Researcher: The target is a ribbon-helix-helix CopG domain protein from candidate division MSBL1: MCSKSTFSLSDRDKDEIESLVKAGHFTSKSDVVKTAFRILKERHPEYRTDIAVEMFKDGKVSLGRAAEIAGMSRESFKEVLGERGVKREIEPRKGSEERIEKTVE

The starting minibinder is: SIGEIDLENLSENSLKLLFRILLRVVRELRREAREGDAEAREQAAIIIAVMREIASRLGFSEEEFDKINFN

Structure prediction before any mutation:
Amino acid sequence: MCSKSTFSLSDRDKDEIESLVKAGHFTSKSDVVKTAFRILKERHPEYRTDIAVEMFKDGKVSLGRAAEIAGMSRESFKEVLGERGVKREIEPRKGSEERIEKTVE
Amino acid sequence: SIGEIDLENLSENSLKLLFRILLRVVRELRREAREGDAEAREQAAIIIAVMREIASRLGFSEEEFDKINFN
Repeated sequence: MCSKSTFSLSDRDKDEIESLVKAGHFTSKSDVVKTAFRILKERHPEYRTDIAVEMFKDGKVSLGRAAEIAGMSRESFKEVLGERGVKREIEPRKGSEERIEKTVE
Repeated sequence: SIGEIDLENLSENSLKLLFRILLRVVRELRREAREGDAEAREQAAIIIAVMREIASRLGFSEEEFDKINFN
């Protein structure tokens, strides 16, 4: 009865996570998050684009930052956005017709 | 900013996408760990720790998280 909340999984997994933090490999959960993204990038770089597109749609990153997250040029990332039907306004640039917001929803 | 992703500022859709992708990664790592890859076992623990944080921000209880099948 000592701990009713756990099945077999919790004791083992907790020890491993706590060991990683206590051993000094990670000083905070933020460091753990950074490491997780490095692992994700190494194993499945194609997900960088999906992540970048979603963050751009949320308005949390600029076009340039989203392209950097996706690991591609701004121009290539703009093509990806078009292929996926993302219609977010792009920051104005010199040249061209300024802002064409519109189809925004 | 120092170029890090801040989970606290991510939308629900972004958190759900990350969770789904990380779940796939951890299942791959757990399979490799069963085949004897000790690095994969350590990496899986790292990914699971992040998934627990994401699940908490999505409103999952710890009990709900504990039911997730990582194999």

Where do they meet?

Modeller: Two binder helices and the N-terminal loop cover a mostly helical target surface, with hydrophobic residues such as Val33, Phe37 and Ile51 and charged ones such as Arg43 and Asp58. Every structure and outcome here is computed, with nothing measured in an assay.

Researcher: With glutamate in place of the binder's Gln43, does predicted binding go down?

Modeller: Yes, sharply. Gln43, in helix 2, rests against target Ile39, while the variant has no reliable pose. A charge may be unwelcome beside that hydrophobic side chain.

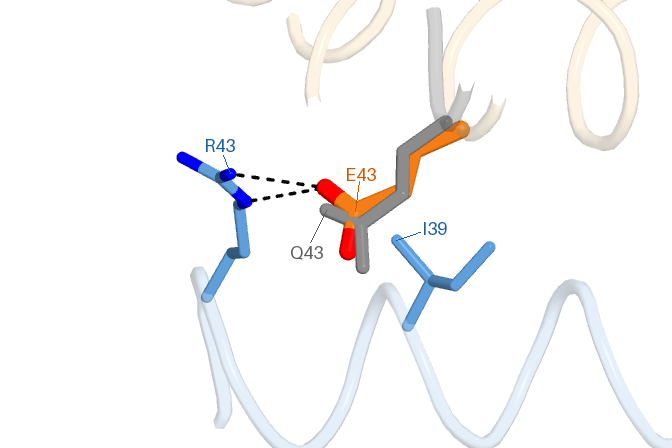
Glutamate in place of Gln43 near target Ile39 and Arg43, with the old side chain gray, the new orange and target residues blue. These views use one predicted model apiece and draw its polar contacts as dashes; the text follows the consensus of the predictions, so the two can differ.

Researcher: Is arginine in place of Ala45 predicted to bind less well than the incumbent, our best design so far?

Modeller: No, about as well. This helix 2 alanine grazes target Ile17 and Leu20, and arginine only brushes Leu20, so its length seems to add little.

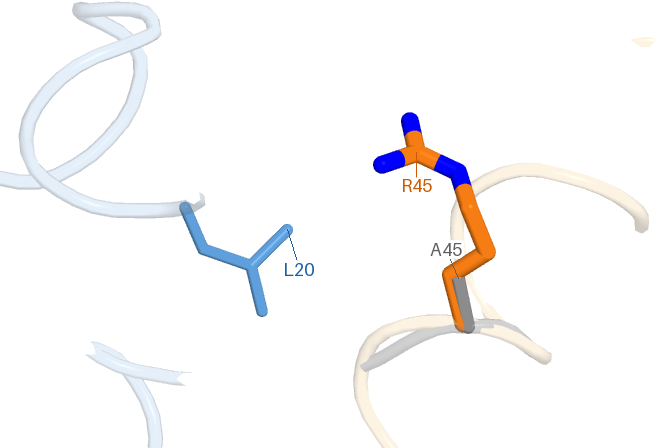
Arginine in place of Ala45 near target Leu20, with the old binder overlaid on the new pose.

Researcher: Is modelled binding better with valine in place of Ile21?

Modeller: Not better; essentially unchanged. The shorter helix 1 side chain keeps target Leu40 and Tyr47 but loses Ile51. Binder Leu17 picks up that contact, perhaps compensating.

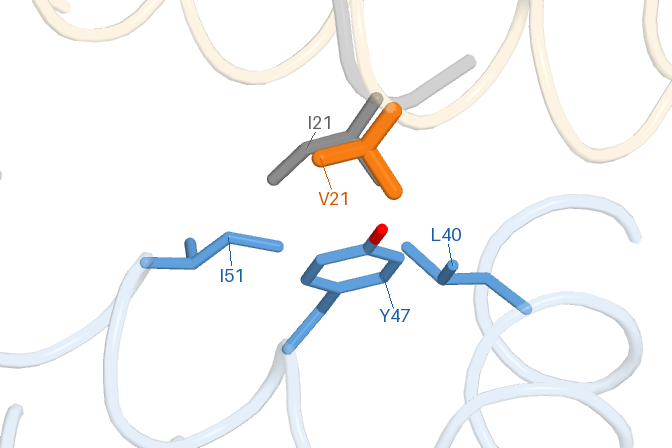
Valine in place of Ile21, with target Leu40, Tyr47 and Ile51.

Researcher: Is predicted binding enhanced by tryptophan in place of Glu32 together with tyrosine in place of Ala45?

Modeller: No, greatly diminished, with no dependable pose. Tryptophan cannot make helix 1's salt bridge from Glu32 to target Arg43, and tyrosine might fit poorly near target Ile17 and Leu20. Neither mutation can be blamed individually.

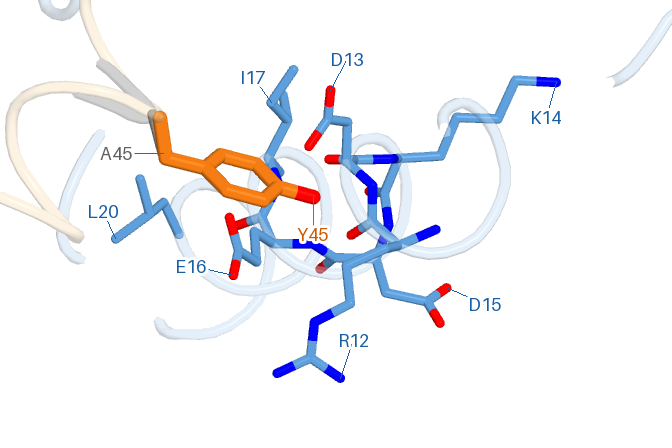
Tyrosine in place of Ala45, overlaid on the earlier pose near target Glu16, Ile17 and Leu20.

Researcher: Is aspartate in place of Ser14 a predicted upgrade?

Modeller: No, a large downgrade, and the pose becomes uncertain. Ser14, in helix 1, hydrogen-bonds to target Asp58. With target Glu54 also nearby, another negative charge is probably repelled.

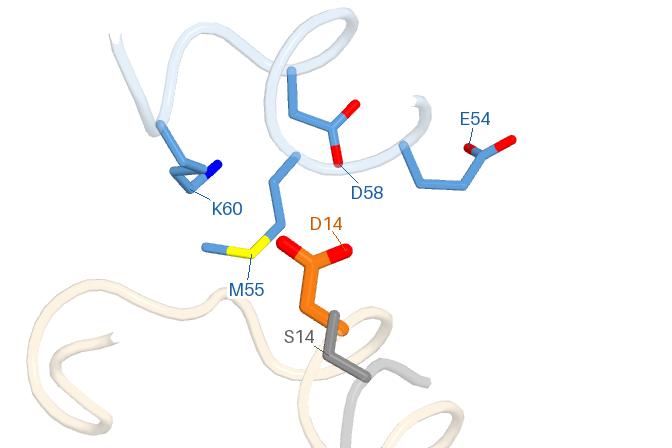
Aspartate in place of Ser14, with target Glu54, Met55 and Asp58.

Researcher: Could histidine in place of Val50 cost the binder some modelled grip?

Modeller: Yes, it loosens greatly, leaving no trustworthy pose. Val50, in helix 2, nestles against target Val32, Val33 and Ala36, a patch that likely cannot accommodate a larger, polar ring.

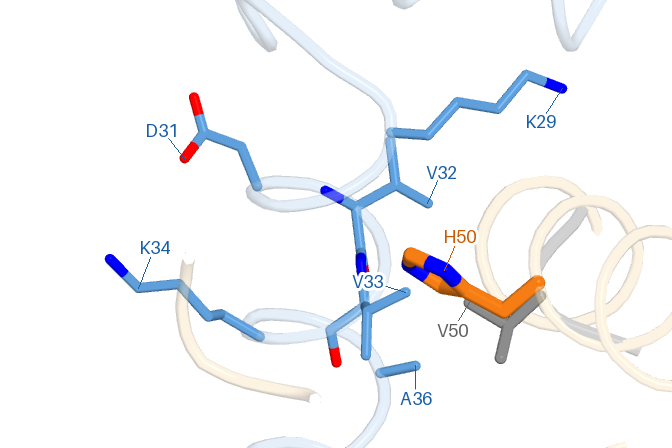
Histidine in place of Val50, overlaid on the earlier pose near target Val32, Val33 and Ala36.

Researcher: With proline in place of Val50, does predicted binding drop?

Modeller: Yes, steeply, again without a reliable pose. Proline lacks the backbone hydrogen that a helix needs, so it may distort the segment facing that same patch.

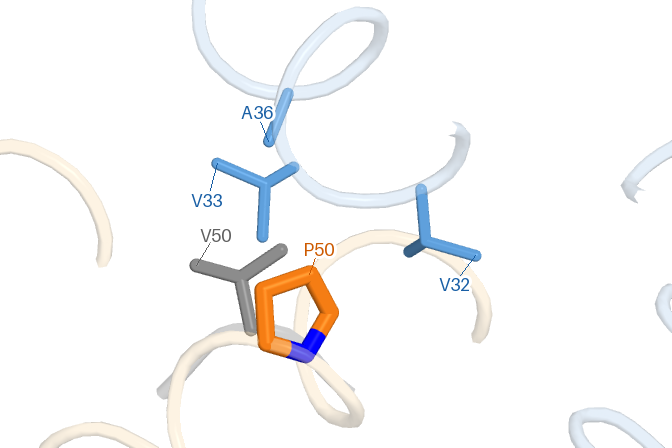
Proline in place of Val50, overlaid on the earlier pose near target Val32, Val33 and Ala36.

Researcher: Is leucine in place of Ile47 expected to bind less well?

Modeller: No, about equally. From helix 2, both isomers touch target Ala36 and Ile39, suggesting that either shape fits. The starting design remains the incumbent.

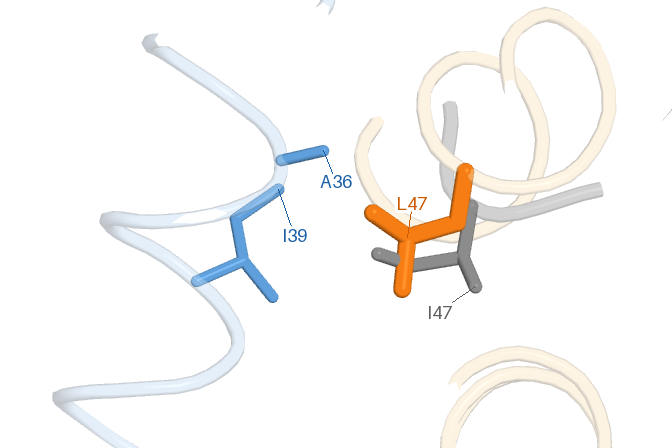
Leucine in place of Ile47, with target Ala36 and Ile39.

Researcher: Is predicted binding better with histidine in place of Ile21 plus leucine in place of Ile47?

Modeller: Better, yes, and both carry forward. His21 gives up target Leu40, keeps Tyr47 and Ile51, and adds a hydrogen bond to Asp50. The binder's N-terminal backbone also gains hydrogen bonds to target Arg65. Leu47 retains the old contacts and was neutral alone, so histidine is the likelier cause.

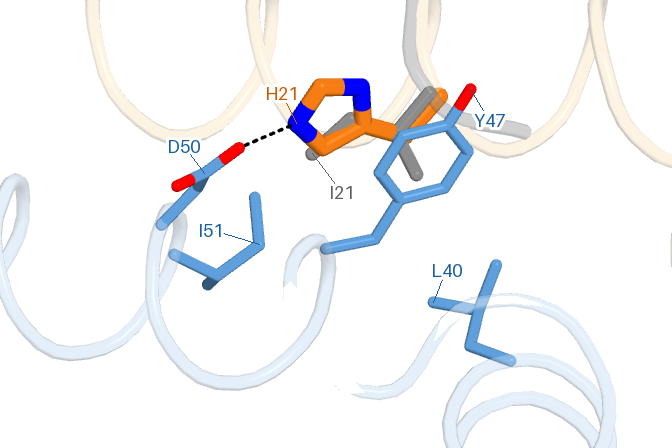
Histidine in place of Ile21, with target Leu40, Tyr47, Asp50 and Ile51.

Researcher: Does serine in place of Asp37 enhance modelled binding?

Modeller: No, it is essentially unaltered. Neither residue at this binder loop position makes lasting contact with the target.

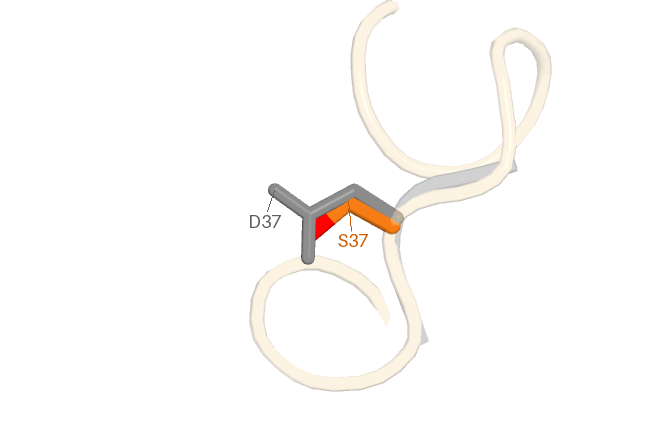
Serine in place of Asp37, with the old binder overlaid on the new pose and no target residue close enough to draw.

Researcher: Is valine in place of Ser14 a predicted upgrade over the incumbent?

Modeller: Yes, an upgrade, and it is kept. The hydrogen bond to target Asp58 gives way to packing against target Glu54 and Met55. Covering their nonpolar portions apparently outweighs that bond, without bringing in aspartate's charge.

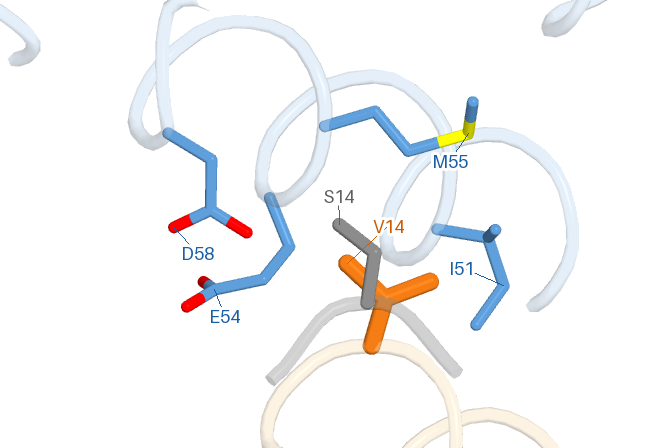
Valine in place of Ser14, with target Glu54, Met55 and Asp58.

Researcher: Could proline in place of Gln43 loosen the predicted grip?

Modeller: Yes, it loosens. Glutamine lies against target Ile39, whereas proline hardly reaches it and may also strain helix 2. New contacts elsewhere evidently do not compensate.

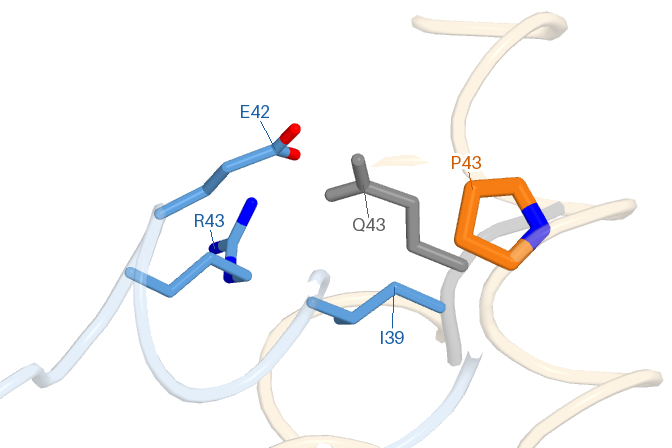
Proline in place of Gln43, with target Ile39, Glu42 and Arg43.

Researcher: With asparagine in place of Arg24, does computed binding go down?

Modeller: No, it stays level. Both helix 1 residues lean on target Tyr47. Asparagine adds a hydrogen bond to it, with no evident benefit.

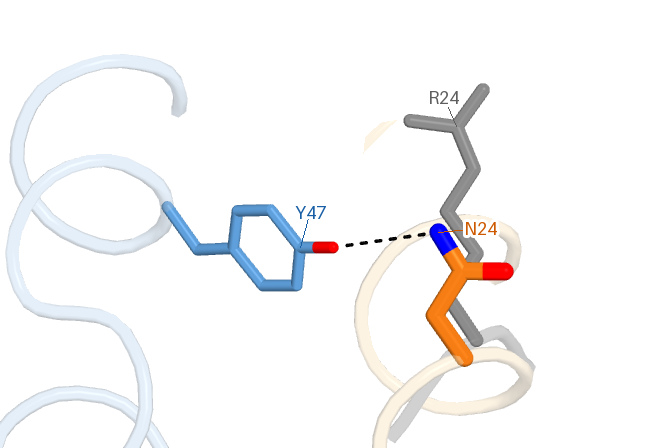
Asparagine in place of Arg24, with target Tyr47.

Researcher: Is glutamate in place of Arg41 predicted to bind less well?

Modeller: No, about as well. In the incumbent, this helix 2 arginine merely skims target Cys2, and glutamate has no stable contact, so reversing the charge seems to matter little.

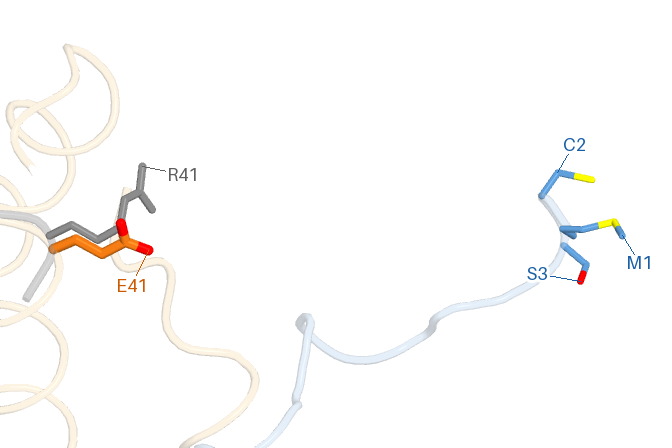
Glutamate in place of Arg41, with target Met1, Cys2 and Ser3.

Researcher: Is modelled binding better with asparagine in place of His21?

Modeller: No, it's worse. Asparagine keeps target Tyr47 but loses both Ile51 and the hydrogen bond to Asp50. Polarity alone seems insufficient: histidine's ring can pack and bond at once.

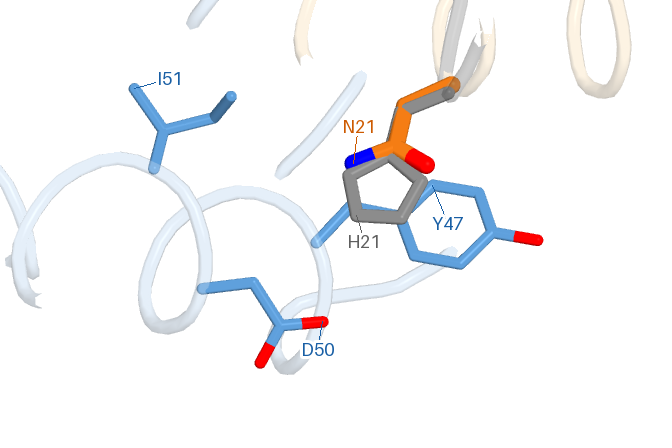
Asparagine in place of His21, with target Tyr47, Asp50 and Ile51.

Researcher: Is predicted binding enhanced by serine in place of Leu7?

Modeller: No, diminished. Leu7, in the N-terminal loop, covers target Val33. Serine still touches it and hydrogen-bonds to the backbone of target Ser30, but binder Ile2 loses target Lys34 and Arg65. Leucine's hydrophobic bulk may steady the loop.

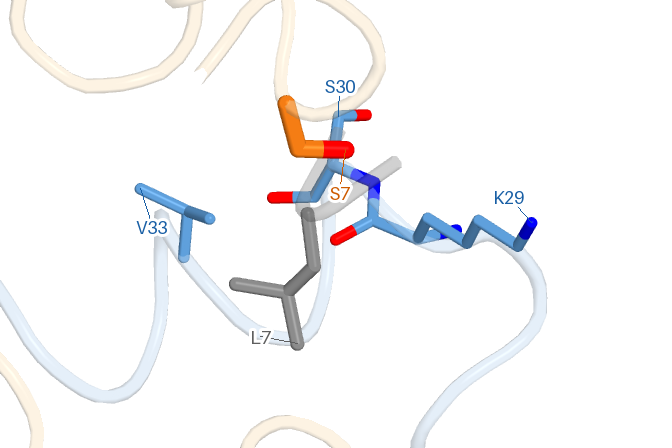
Serine in place of Leu7 near target Ser30 and Val33, with the old binder overlaid on the new pose.

Researcher: On the present incumbent, is proline in place of Val50 a predicted upgrade?

Modeller: No, a downgrade, though milder than before. Valine here only lightly touches its target patch, and proline does pack against Val32 and Ala36, so local contacts don't explain it. The binder's N-terminal bonds to target Arg65 disappear, perhaps because a distorted helix shifts the pose.

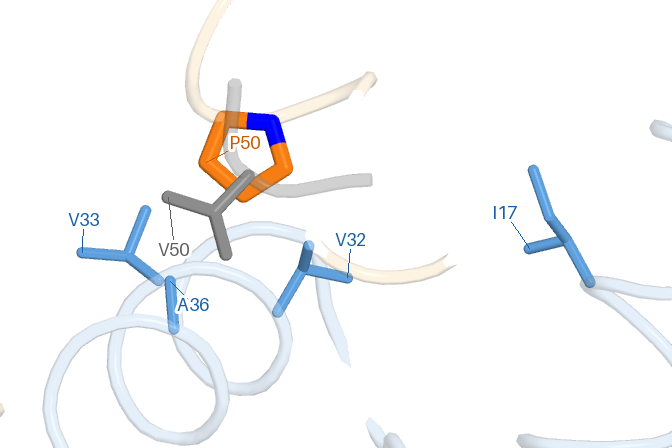
Proline in place of Val50, with target Ile17, Val32, Val33 and Ala36.

Researcher: Could isoleucine in place of Val25 cost some modelled grip?

Modeller: No, the grip stays much as before. The larger helix 1 residue keeps target Tyr47 and adds Leu40 and His44, but losses along the binder's N-terminal loop may offset that.

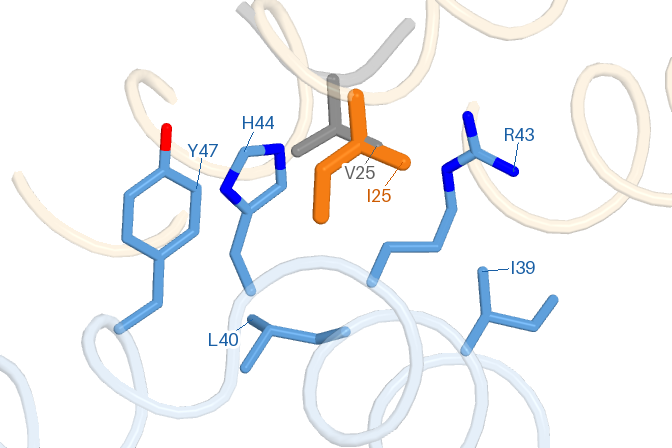
Isoleucine in place of Val25, with target Leu40, His44 and Tyr47.

Researcher: With phenylalanine in place of Ile2, does predicted binding fall?

Modeller: No, it rises, and the mutation is kept. In the N-terminal loop, Ile2 touches target Lys34, Phe37 and Ile69, and its backbone bonds to Arg65. Phenylalanine gives up Lys34 and Arg65, retains Phe37 and Ile69, and reaches Leu40, Lys41, Arg48 and Ile51. The ring appears to fill a largely hydrophobic pocket more completely.

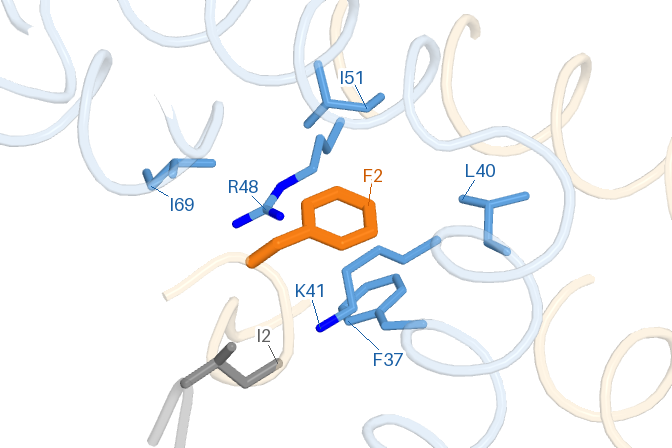
Phenylalanine in place of Ile2 among target Phe37, Leu40, Lys41, Arg48, Ile51 and Ile69, with the old binder overlaid on the new pose.

Researcher: Which design is best overall?

Modeller: That variant, carrying Phe2, Val14, His21 and Leu47. It has a confidently modelled interface and is predicted to bind far better than the start: SFGEIDLENLSENVLKLLFRHLLRVVRELRREAREGDAEAREQAAILIAVMREIASRLGFSEEEFDKINFN

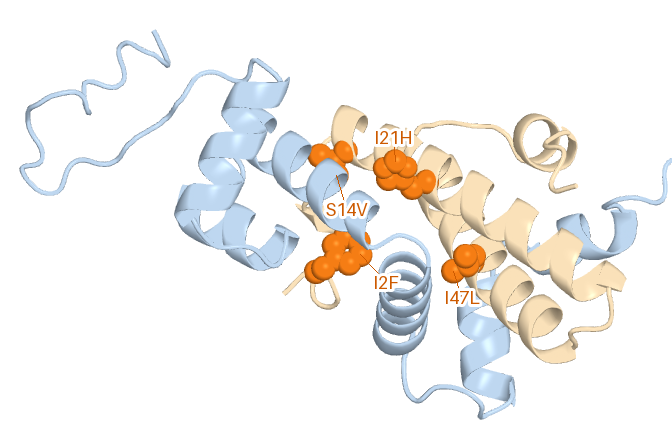
The final complex, with the target pale blue, the binder pale orange and side chains that differ from the start as orange spheres.

Researcher: What does this target want from a binder?

Modeller: The predictions favor an aromatic ring at binder position 2, against target Phe37 and Ile51, and leucine at 7, over target Val33. Helix 1 does best with a small hydrophobe at 14, beside target Met55, and histidine at 21, combining packing with a hydrogen bond to target Asp50. Binder Glu28 and Glu32 pair with target Arg43, though neither is tested alone.

In helix 2, they favor glutamine at 43, leucine or isoleucine at 47 and valine at 50, along the target's hydrophobic stretch from Val32 to Ile39. Binder positions 24, 25, 37, 41 and 45 each tolerate the single mutation tried. The predictions argue against negative charge at 14 or 43, proline at 43 or 50, a bulky polar ring at 50, and small polar replacements at 7 or 21.